Side-chain substitutions in a minibinder against an Actinomyces graevenitzii regulator

A surface that mixes hydrophobic side chains, glycine-rich backbone and charged groups poses a problem of desolvation: a binder must cover the nonpolar patches while compensating the polar groups it strips of water. The site studied here was such a surface, formed largely by the strands and loops of a bacterial sensory transduction regulator from Actinomyces graevenitzii. All structures and binding outcomes below were computed, and no affinity measurement supports them.

The target, possibly a single domain of that protein, was: MAWWQHPEDQDTPPVTVERITEWYEQQGYKYGIDGDGERQYVVSGFGGFGVIMEITRAGLLRVHGLYDVDMSVSEENRSRLDSVCCYYNENALFPTLYSEADDTGLQIRSDFVIPVGRGANGKQLSSYIYTMLDATLDALRTARLDLGLEPNQEAD

The starting binder, 63 residues long, was: QVVKLTEKQALRLAKKVVDYIDAQNGVSDDDEEDEEYEEERYKRVLKFVLVSNNEKGSKFLQR

This is the structural model for those sequences.
Amino acid sequence: MAWWQHPEDQDTPPVTVERITEWYEQQGYKYGIDGDGERQYVVSGFGGFGVIMEITRAGLLRVHGLYDVDMSVSEENRSRLDSVCCYYNENALFPTLYSEADDTGLQIRSDFVIPVGRGANGKQLSSYIYTMLDATLDALRTARLDLGLEPNQEAD
Amino acid sequence: QVVKLTEKQALRLAKKVVDYIDAQNGVSDDDEEDEEYEEERYKRVLKFVLVSNNEKGSKFLQR
Repeated sequence: MAWWQHPEDQDTPPVTVERITEWYEQQGYKYGIDGDGERQYVVSGFGGFGVIMEITRAGLLRVHGLYDVDMSVSEENRSRLDSVCCYYNENALFPTLYSEADDTGLQIRSDFVIPVGRGANGKQLSSYIYTMLDATLDALRTARLDLGLEPNQEAD
Repeated sequence: QVVKLTEKQALRLAKKVVDYIDAQNGVSDDDEEDEEYEEERYKRVLKFVLVSNNEKGSKFLQR
């Protein structure tokens, strides 16, 4: 019998939005819930970035980061964002970065996705959420620095 | 040490969060949209983004 088939290795409760929000509360982070009754999203902000977490119907935990870049929309600026994202993706294990543009501005988005369809125990899930969030914020912060847009700081 | 968004920046961020969620849900926004509902939704999202960012929200950004 393979080790992953042992009964004790199958004690992994389902990963749910409620367990994500419980993690946020344990950390002292504020958050909100958006979406409909069956597809709920944990919405929060860190360091000027948007962070959205969800459990997809395919059993994937997804952490999506959003950086609304304060740059005018132009081919030159979009190309610069793309270069920053490509460089990051070539040199980091995770998350994935990509640029988007719309009629109001430019963005860098990040995605970090792991399969959780077999569930996770508390230590596993806590580690997943911490790692995915930390990596997401670090990636967006790195991209901002690479663009030369480090935020102004008050004396701290 | 605290990153501060202007009101305009915060509103743009909140809209993009809402747009992302709608896209993931494949939301028709069937589109007899309820204007009052949408305005309240934007206010909720804006509040969560601002509160998490402005106070003691991000421990990942602490030194």

The starting design laid its first helix across target V43, I52 and L66, with polar contacts at the margins. Its second helix ran from target D34 toward the loop containing G47 and G48. This design was the initial lead, and each mutant was made from, and compared with, the current lead. All mutations were in the binder.

1. Predicted binding of the target improved greatly after G57→N. The glycine, in the second helix, had made no steady contact. The asparagine lay against target Y29 and F46 and hydrogen-bonded to the backbone of target K30 and G45. An amide can both donate and accept hydrogen bonds, which probably suited this exposed main chain. Although binder R44 lost its salt bridge to target D34, the mutant became the current lead.

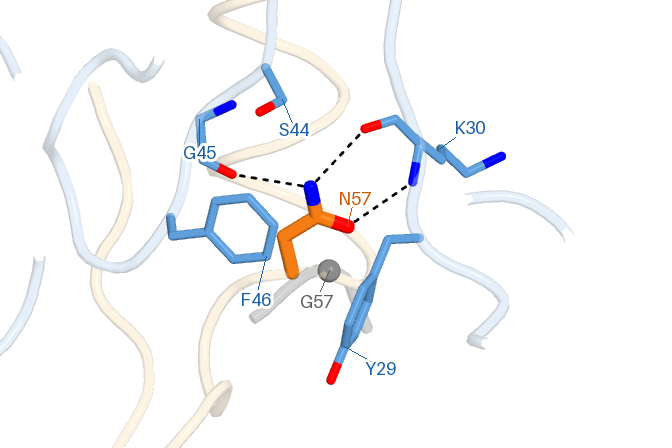
G57→N near target Y29, K30, G45 and F46, with the old side chain in gray, the new one in orange and target residues in blue. In every panel, a dashed line is a polar contact in that particular model; the description keeps to bonds found in a majority of the models.

2. As a variant of the current lead, F48→I was predicted to be a stronger binder. The phenylalanine, also in the second helix, had rested on target G32 and V43; isoleucine kept that footing and reached Y31 as well. A side chain less bulky than a phenyl ring may have fitted this stretch of strand more easily. The mutation was carried forward.

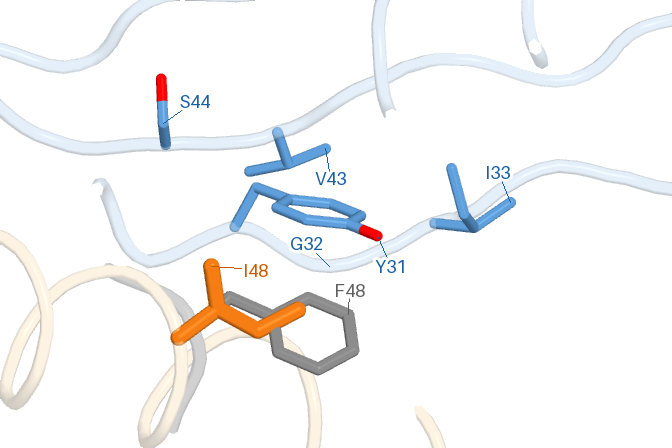
F48→I beside target Y31, G32 and V43.

3. The binder with K16→L + V17→M + S52→A + K56→G was a stronger predicted hit than the current lead. In the first helix, L16 retained contact with target L66, D68 and Q107 but gave up the lysine's salt bridges to D68 and D102, while M17 added target G50 to the valine's V43 and I52. In the second helix, A52 lost the serine's hydrogen bond to the target G45 backbone, and G56 only grazed target K30. Fuller nonpolar coverage may have outweighed the lost polar bonds, although no mutation could be credited individually. All four were retained.

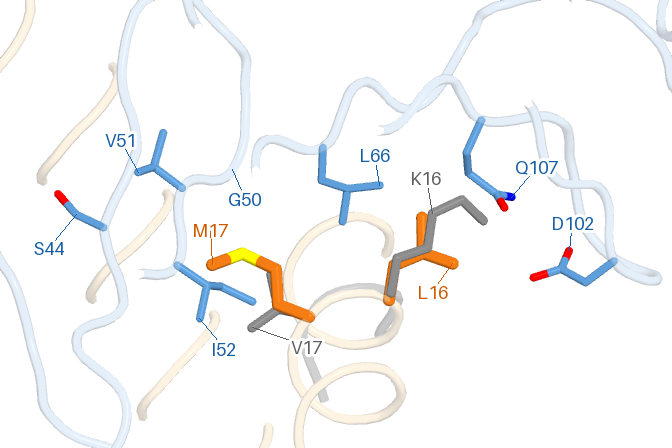
K16→L and V17→M with target G50, I52, L66, D102 and Q107.

4. The N57→G variant was predicted to bind much worse. The reversion removed the amide's hydrogen bonds to target K30, S44 and G45 and its contact with F46, leaving a glycine that scarcely reached Y29. Binder N53 also lost a bond to the target F46 backbone. The asparagine thus mattered in this background too, and it stayed in the lead.

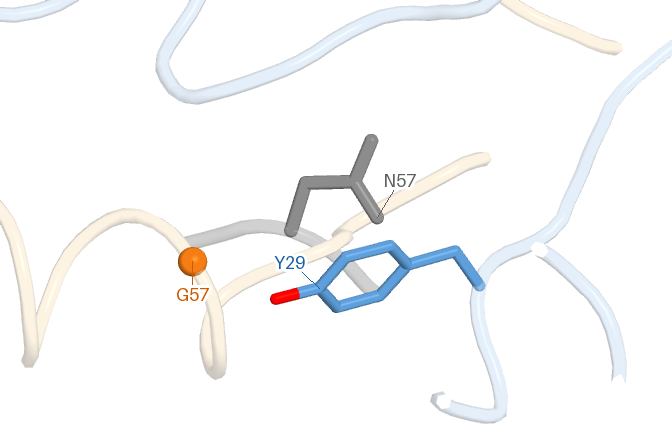
N57→G near target Y29, with the old binder superimposed on the new pose.

5. Predicted binding remained comparable after D19→R + E40→K. Neither original residue had a steady contact, nor did K40. R19, in the first helix, formed salt bridges to target D102 and D103, while binder R63 lost its bridge to target D134. These changes may have cancelled, or exposed ion pairs may have been worth little in competition with water. Neither mutation was kept.

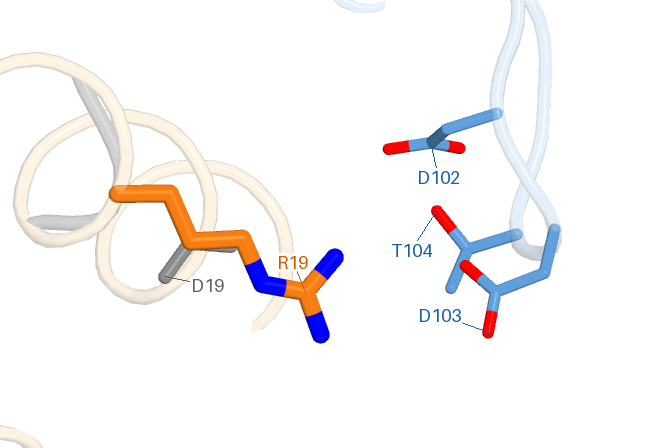
D19→R beside target D102, D103 and T104.

6. Relative to the current lead, Q1→H + G56→A + N57→V + L61→S was predicted to be a weaker binder. V57 still touched target F46 but could not reproduce the amide's hydrogen bonds, and binder N53 lost some of its own. S61 exchanged the leucine's contacts with target G47 and L137 for hydrogen bonds to D134 and R141. A56 met target Y29, and position 1 remained free. Loss of N57 was the likeliest cause, given mutant 4, and the set was discarded.

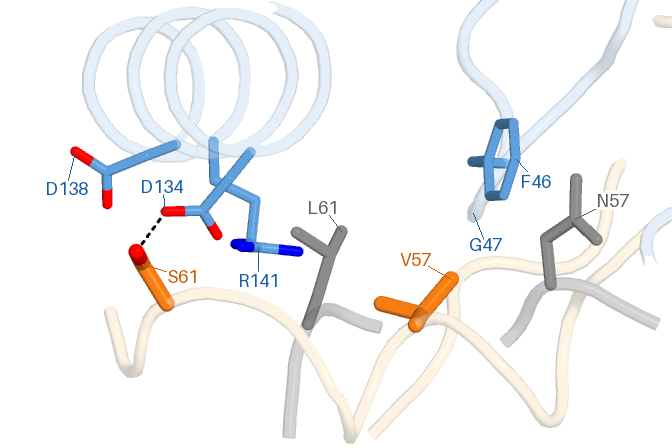
N57→V and L61→S with target F46, G47, D134 and R141, the old binder being superimposed on the new pose.

7. The binder with Q1→Y + Y20→F was a comparable hit in the prediction. F20, in the first helix, kept the ring against target I52 and H64 and still touched R62, but no longer hydrogen-bonded to it. Y1 gained contact with target Q153 and A155. The hydroxyl at position 20 therefore seemed dispensable, unless the new terminal contacts had masked its loss. The lead was unchanged.

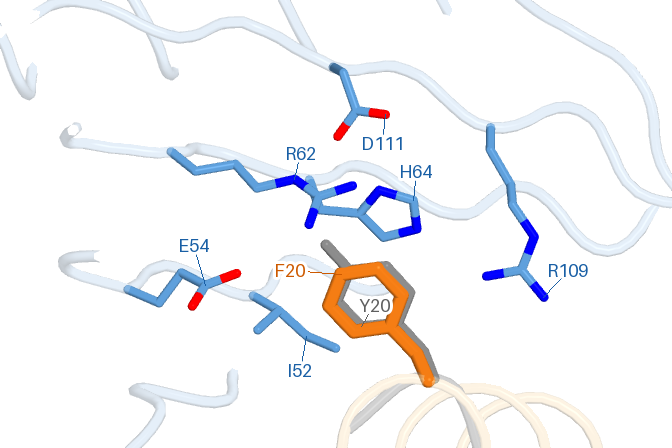
Y20→F among target I52, R62 and H64.

8. The R41→K + N53→S variant was predicted to bind worse. Both mutations shortened polar side chains in the second helix. K41 failed to maintain the arginine's salt bridge to target D34. S53 still hydrogen-bonded to the backbone of target G47 and G48, but not to F46 and F49 as asparagine had. Reduced reach at either position could have explained the decline, and the pair was rejected.

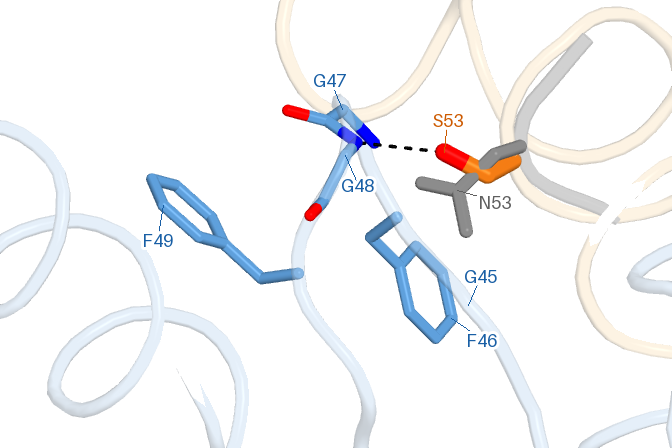
N53→S at the target segment from G45 to F49.

9. Predicted binding improved after E38→L + L46→G. Neither of these second-helix positions touched the target steadily, before or after. Elsewhere, binder R12 gained a salt bridge to target D102, binder R44 bonded to the target I33 backbone and binder V45 met target D34, while a few other contacts lapsed. The helix may have settled differently, but the contacts gave no clear explanation. This mutant became the current lead.

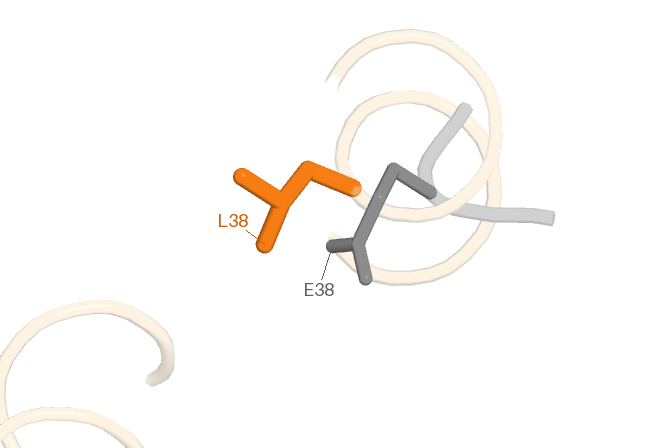
E38→L, with no target residue close enough to be drawn.

10. As a variant of the current lead, I48→A was predicted to be about equally effective. Alanine lost target V43 and only brushed Y31 and G32. The isoleucine's contacts thus appeared to contribute little, and the gain in mutant 2 may have come mainly from removing the phenyl ring. Isoleucine was retained.

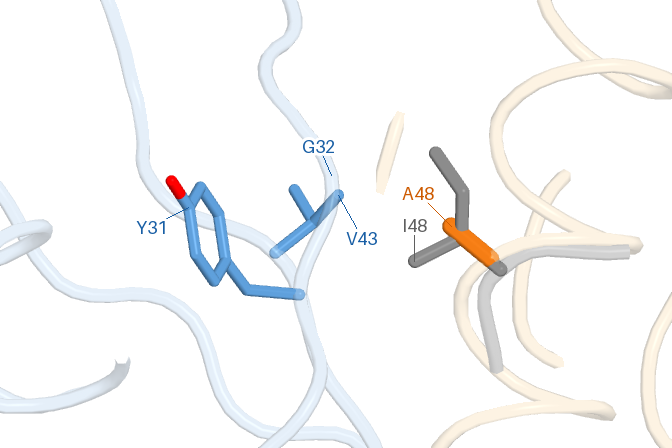
I48→A facing target Y31, G32 and V43.

11. The binder with L16→I was a comparable predicted hit. Isoleucine preserved the contacts with target L66, D68 and Q107 and added T104, although the backbone hydrogen bond to R109 disappeared and binder R12 lost its bridge to target D102. The position apparently accepted either branching pattern, and leucine stayed.

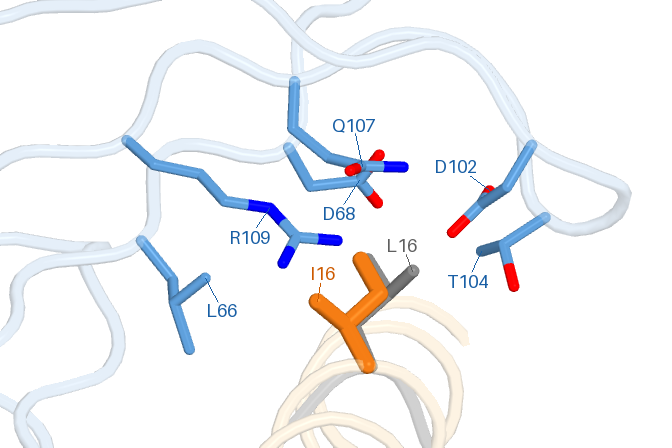
L16→I with target L66, D68, T104, Q107 and R109.

12. The K4→L + K8→E + N25→D + Q62→E variant was predicted to bind about as well. D25, toward the end of the first helix, kept the asparagine's hydrogen bond to target Y41 and added a salt bridge to R39. L4 reached target E154, whereas binder positions 8 and 62 stayed clear of the interface. As in mutant 5, an added peripheral ion pair came with no net benefit, and the set was not adopted.

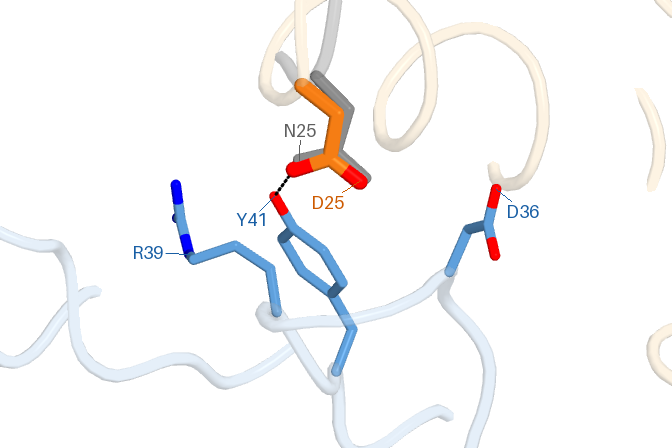
N25→D beside target R39 and Y41.

13. Predicted binding remained comparable after Q24→E. This first-helix residue stayed against target Y41, and its hydrogen bond to target R62 became a salt bridge. The carboxylate also lay close to target E54, however, so repulsion plausibly offset the attraction. Glutamine was kept.

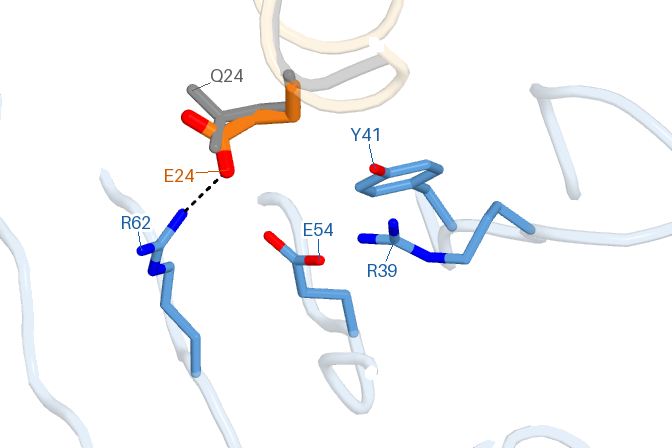
Q24→E with target Y41, E54 and R62.

14. In the prediction, V2→I was about as effective a binder as the current lead. The valine, in the amino-terminal loop, had no steady partner, and isoleucine merely skimmed target N152, Q153 and E154. The extra methylene probably buried too little surface to matter, and it was not carried forward.

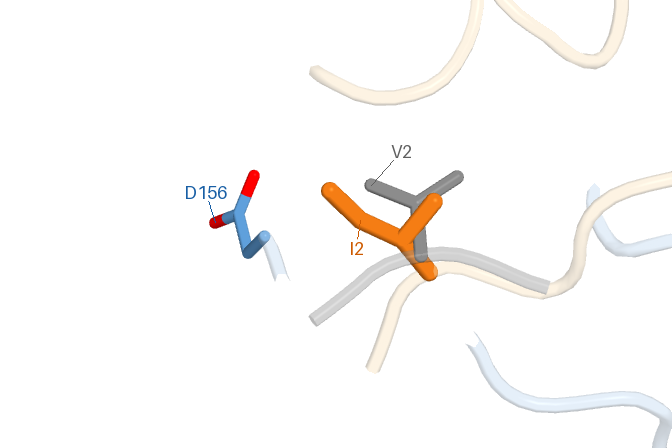
V2→I near target D156.

15. The binder with R12→P + I21→V + N53→R + F60→I was a much weaker predicted hit. It could not be placed reliably on the target, so its contacts were unknown. In the lead, R12 had paired with target D68 and D102, I21 had covered target Y41 and I52, N53 had bonded to the target's glycine loop, and F60 had lain among target Y29, F46, Y130, L133 and L137. Proline may also have disrupted the first helix. The causes could not be separated, and the mutant was discarded.

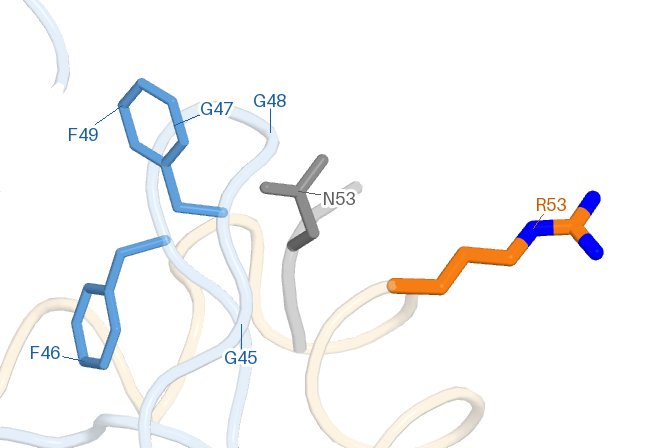
N53→R at target G45 to F49, with the variant superimposed on the earlier design's pose.

16. The Q1→H + V2→H + N53→Y + F60→L variant was predicted to bind worse. Y53 rested against target G47 and G48 without the asparagine's backbone hydrogen bonds. L60 kept target Y29, L133 and L137 but lost F46, Y130 and D134, suggesting that it underfilled the space between the target's loops and helix. The histidines made only glancing contacts. Either loss could have been responsible, and the lead stood.

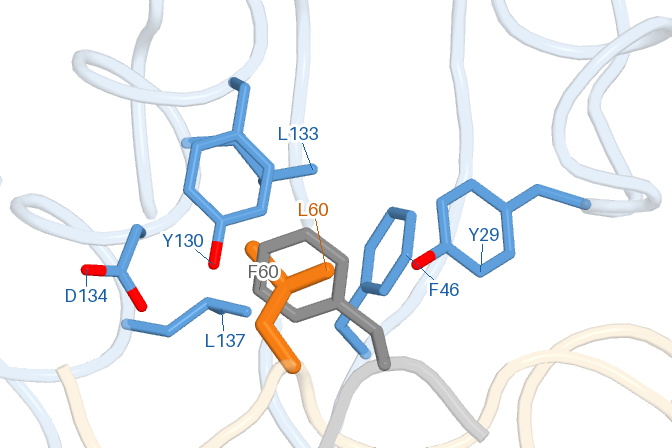
F60→L among target Y29, F46, Y130, L133 and L137.

17. Predicted binding deteriorated sharply after Y20→W + I48→F + A52→F + N53→S. W20 extended its contacts to target Y41 and R109 and hydrogen-bonded to H64 instead of R62. F52 spread from target K30 onto Y31 and G45, but F48 touched only target G32. S53 lost the bond to the target G47 backbone, and binder N57 lost its bond to target S44. The added rings may have crowded the second helix away from its polar partners. None of the mutations was retained.

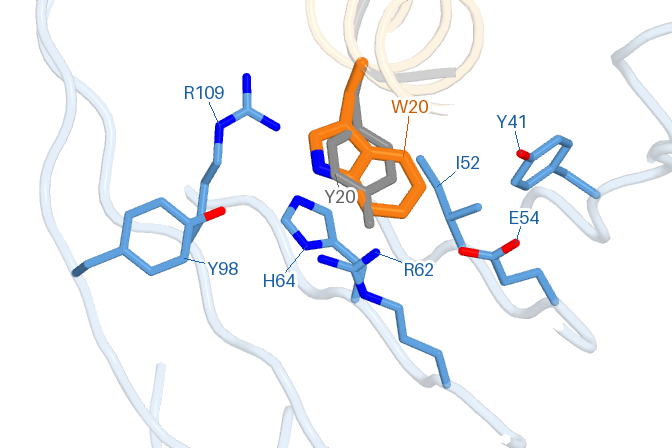
Y20→W with target Y41, I52, R62, H64 and R109.

18. As a variant of the current lead, R41→K + V45→R was predicted to be a much weaker binder. No dependable model of the complex emerged. In the lead, R41 had formed a salt bridge to target D34, and V45 had fitted against target D34 and V43. A long, charged side chain may have been hard to accommodate in the valine's place, although R41→K had also featured in the weaker mutant 8. The pair was rejected.

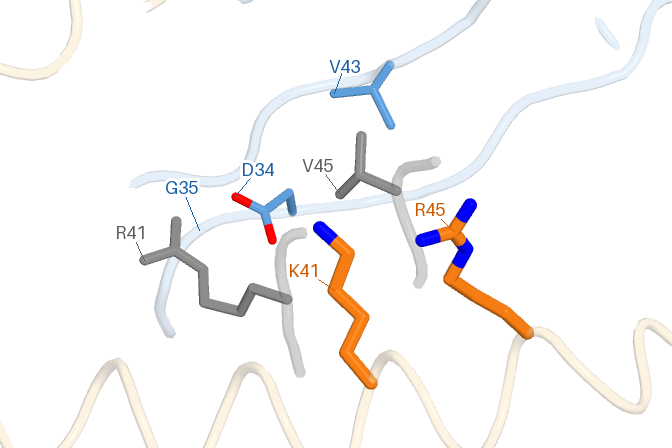
V45→R and R41→K near target D34, G35 and V43, with the variant superimposed on the earlier design's pose.

19. The binder with Q1→M + V2→F + A52→V + L61→A was a weaker predicted hit. V52 added target S44 and G45 to the alanine's contact with K30, but binder N57 lost its hydrogen bond to target S44, as it had when position 52 was enlarged in mutant 17. A61 had only a tenuous contact with target G47, where leucine had rested, and the terminal residues barely reached the target. Crowding at 52 or lost coverage at 61 was plausible, and the lead was kept.

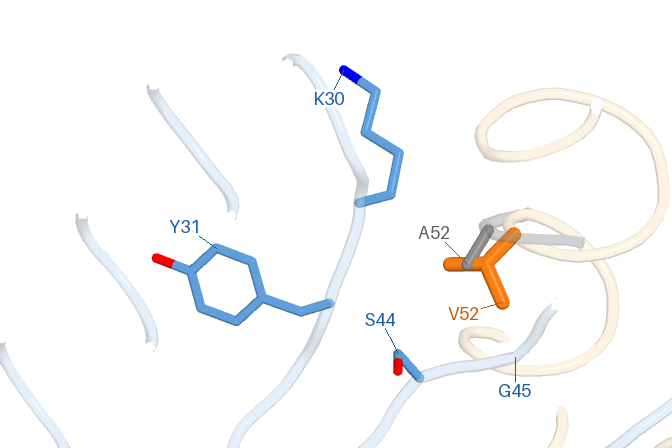
A52→V beside target K30, S44 and G45.

The best design overall was mutant 9, which carried K16→L + V17→M + E38→L + L46→G + F48→I + S52→A + K56→G + G57→N. It was predicted to bind far better than the starting design, with a confidently modelled interface.

Its sequence was: QVVKLTEKQALRLAKLMVDYIDAQNGVSDDDEEDEEYLEERYKRVGKIVLVANNEGNSKFLQR

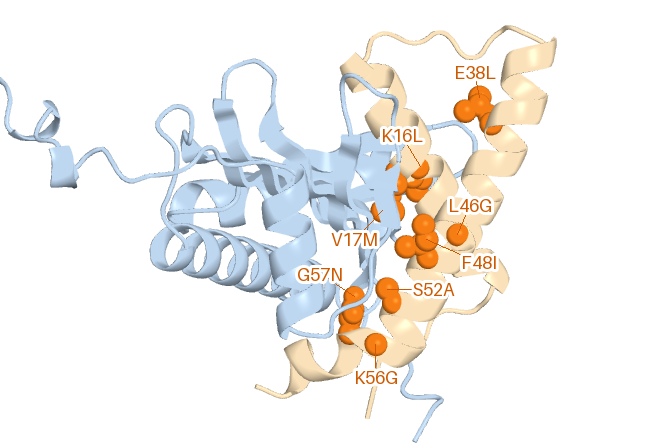
The final complex, with the target in pale blue, the binder in pale orange and side chains that differ from the start as orange spheres.

The predictions most clearly favored an asparagine at binder position 57, hydrogen-bonded to target S44 and the backbone of K30 and G45. They also favored N53 against the target's glycine loop, F60 between target F46 and the helix bearing Y130 and L137, and R41 with a compact nonpolar V45 near target D34, although these residues were only ever replaced alongside others. On the first helix, the preferred designs covered target V43, I52 and L66 with leucine or isoleucine at 16, methionine at 17 and isoleucine at 21, flanked by R12 toward the target's acidic residues and by tyrosine or phenylalanine at 20.

Isoleucine or alanine suited binder position 48, and alanine suited 52. Added peripheral salt bridges and changes at the amino terminus brought no evident predicted gain. The models argued against removing the amide at 53 or 57, placing phenylalanine at 48, enlarging 52, shrinking 60 or 61, and introducing a charge at 45 or a proline at 12; of these, only the warnings about asparagine 57 and phenylalanine 48 rested on single mutations.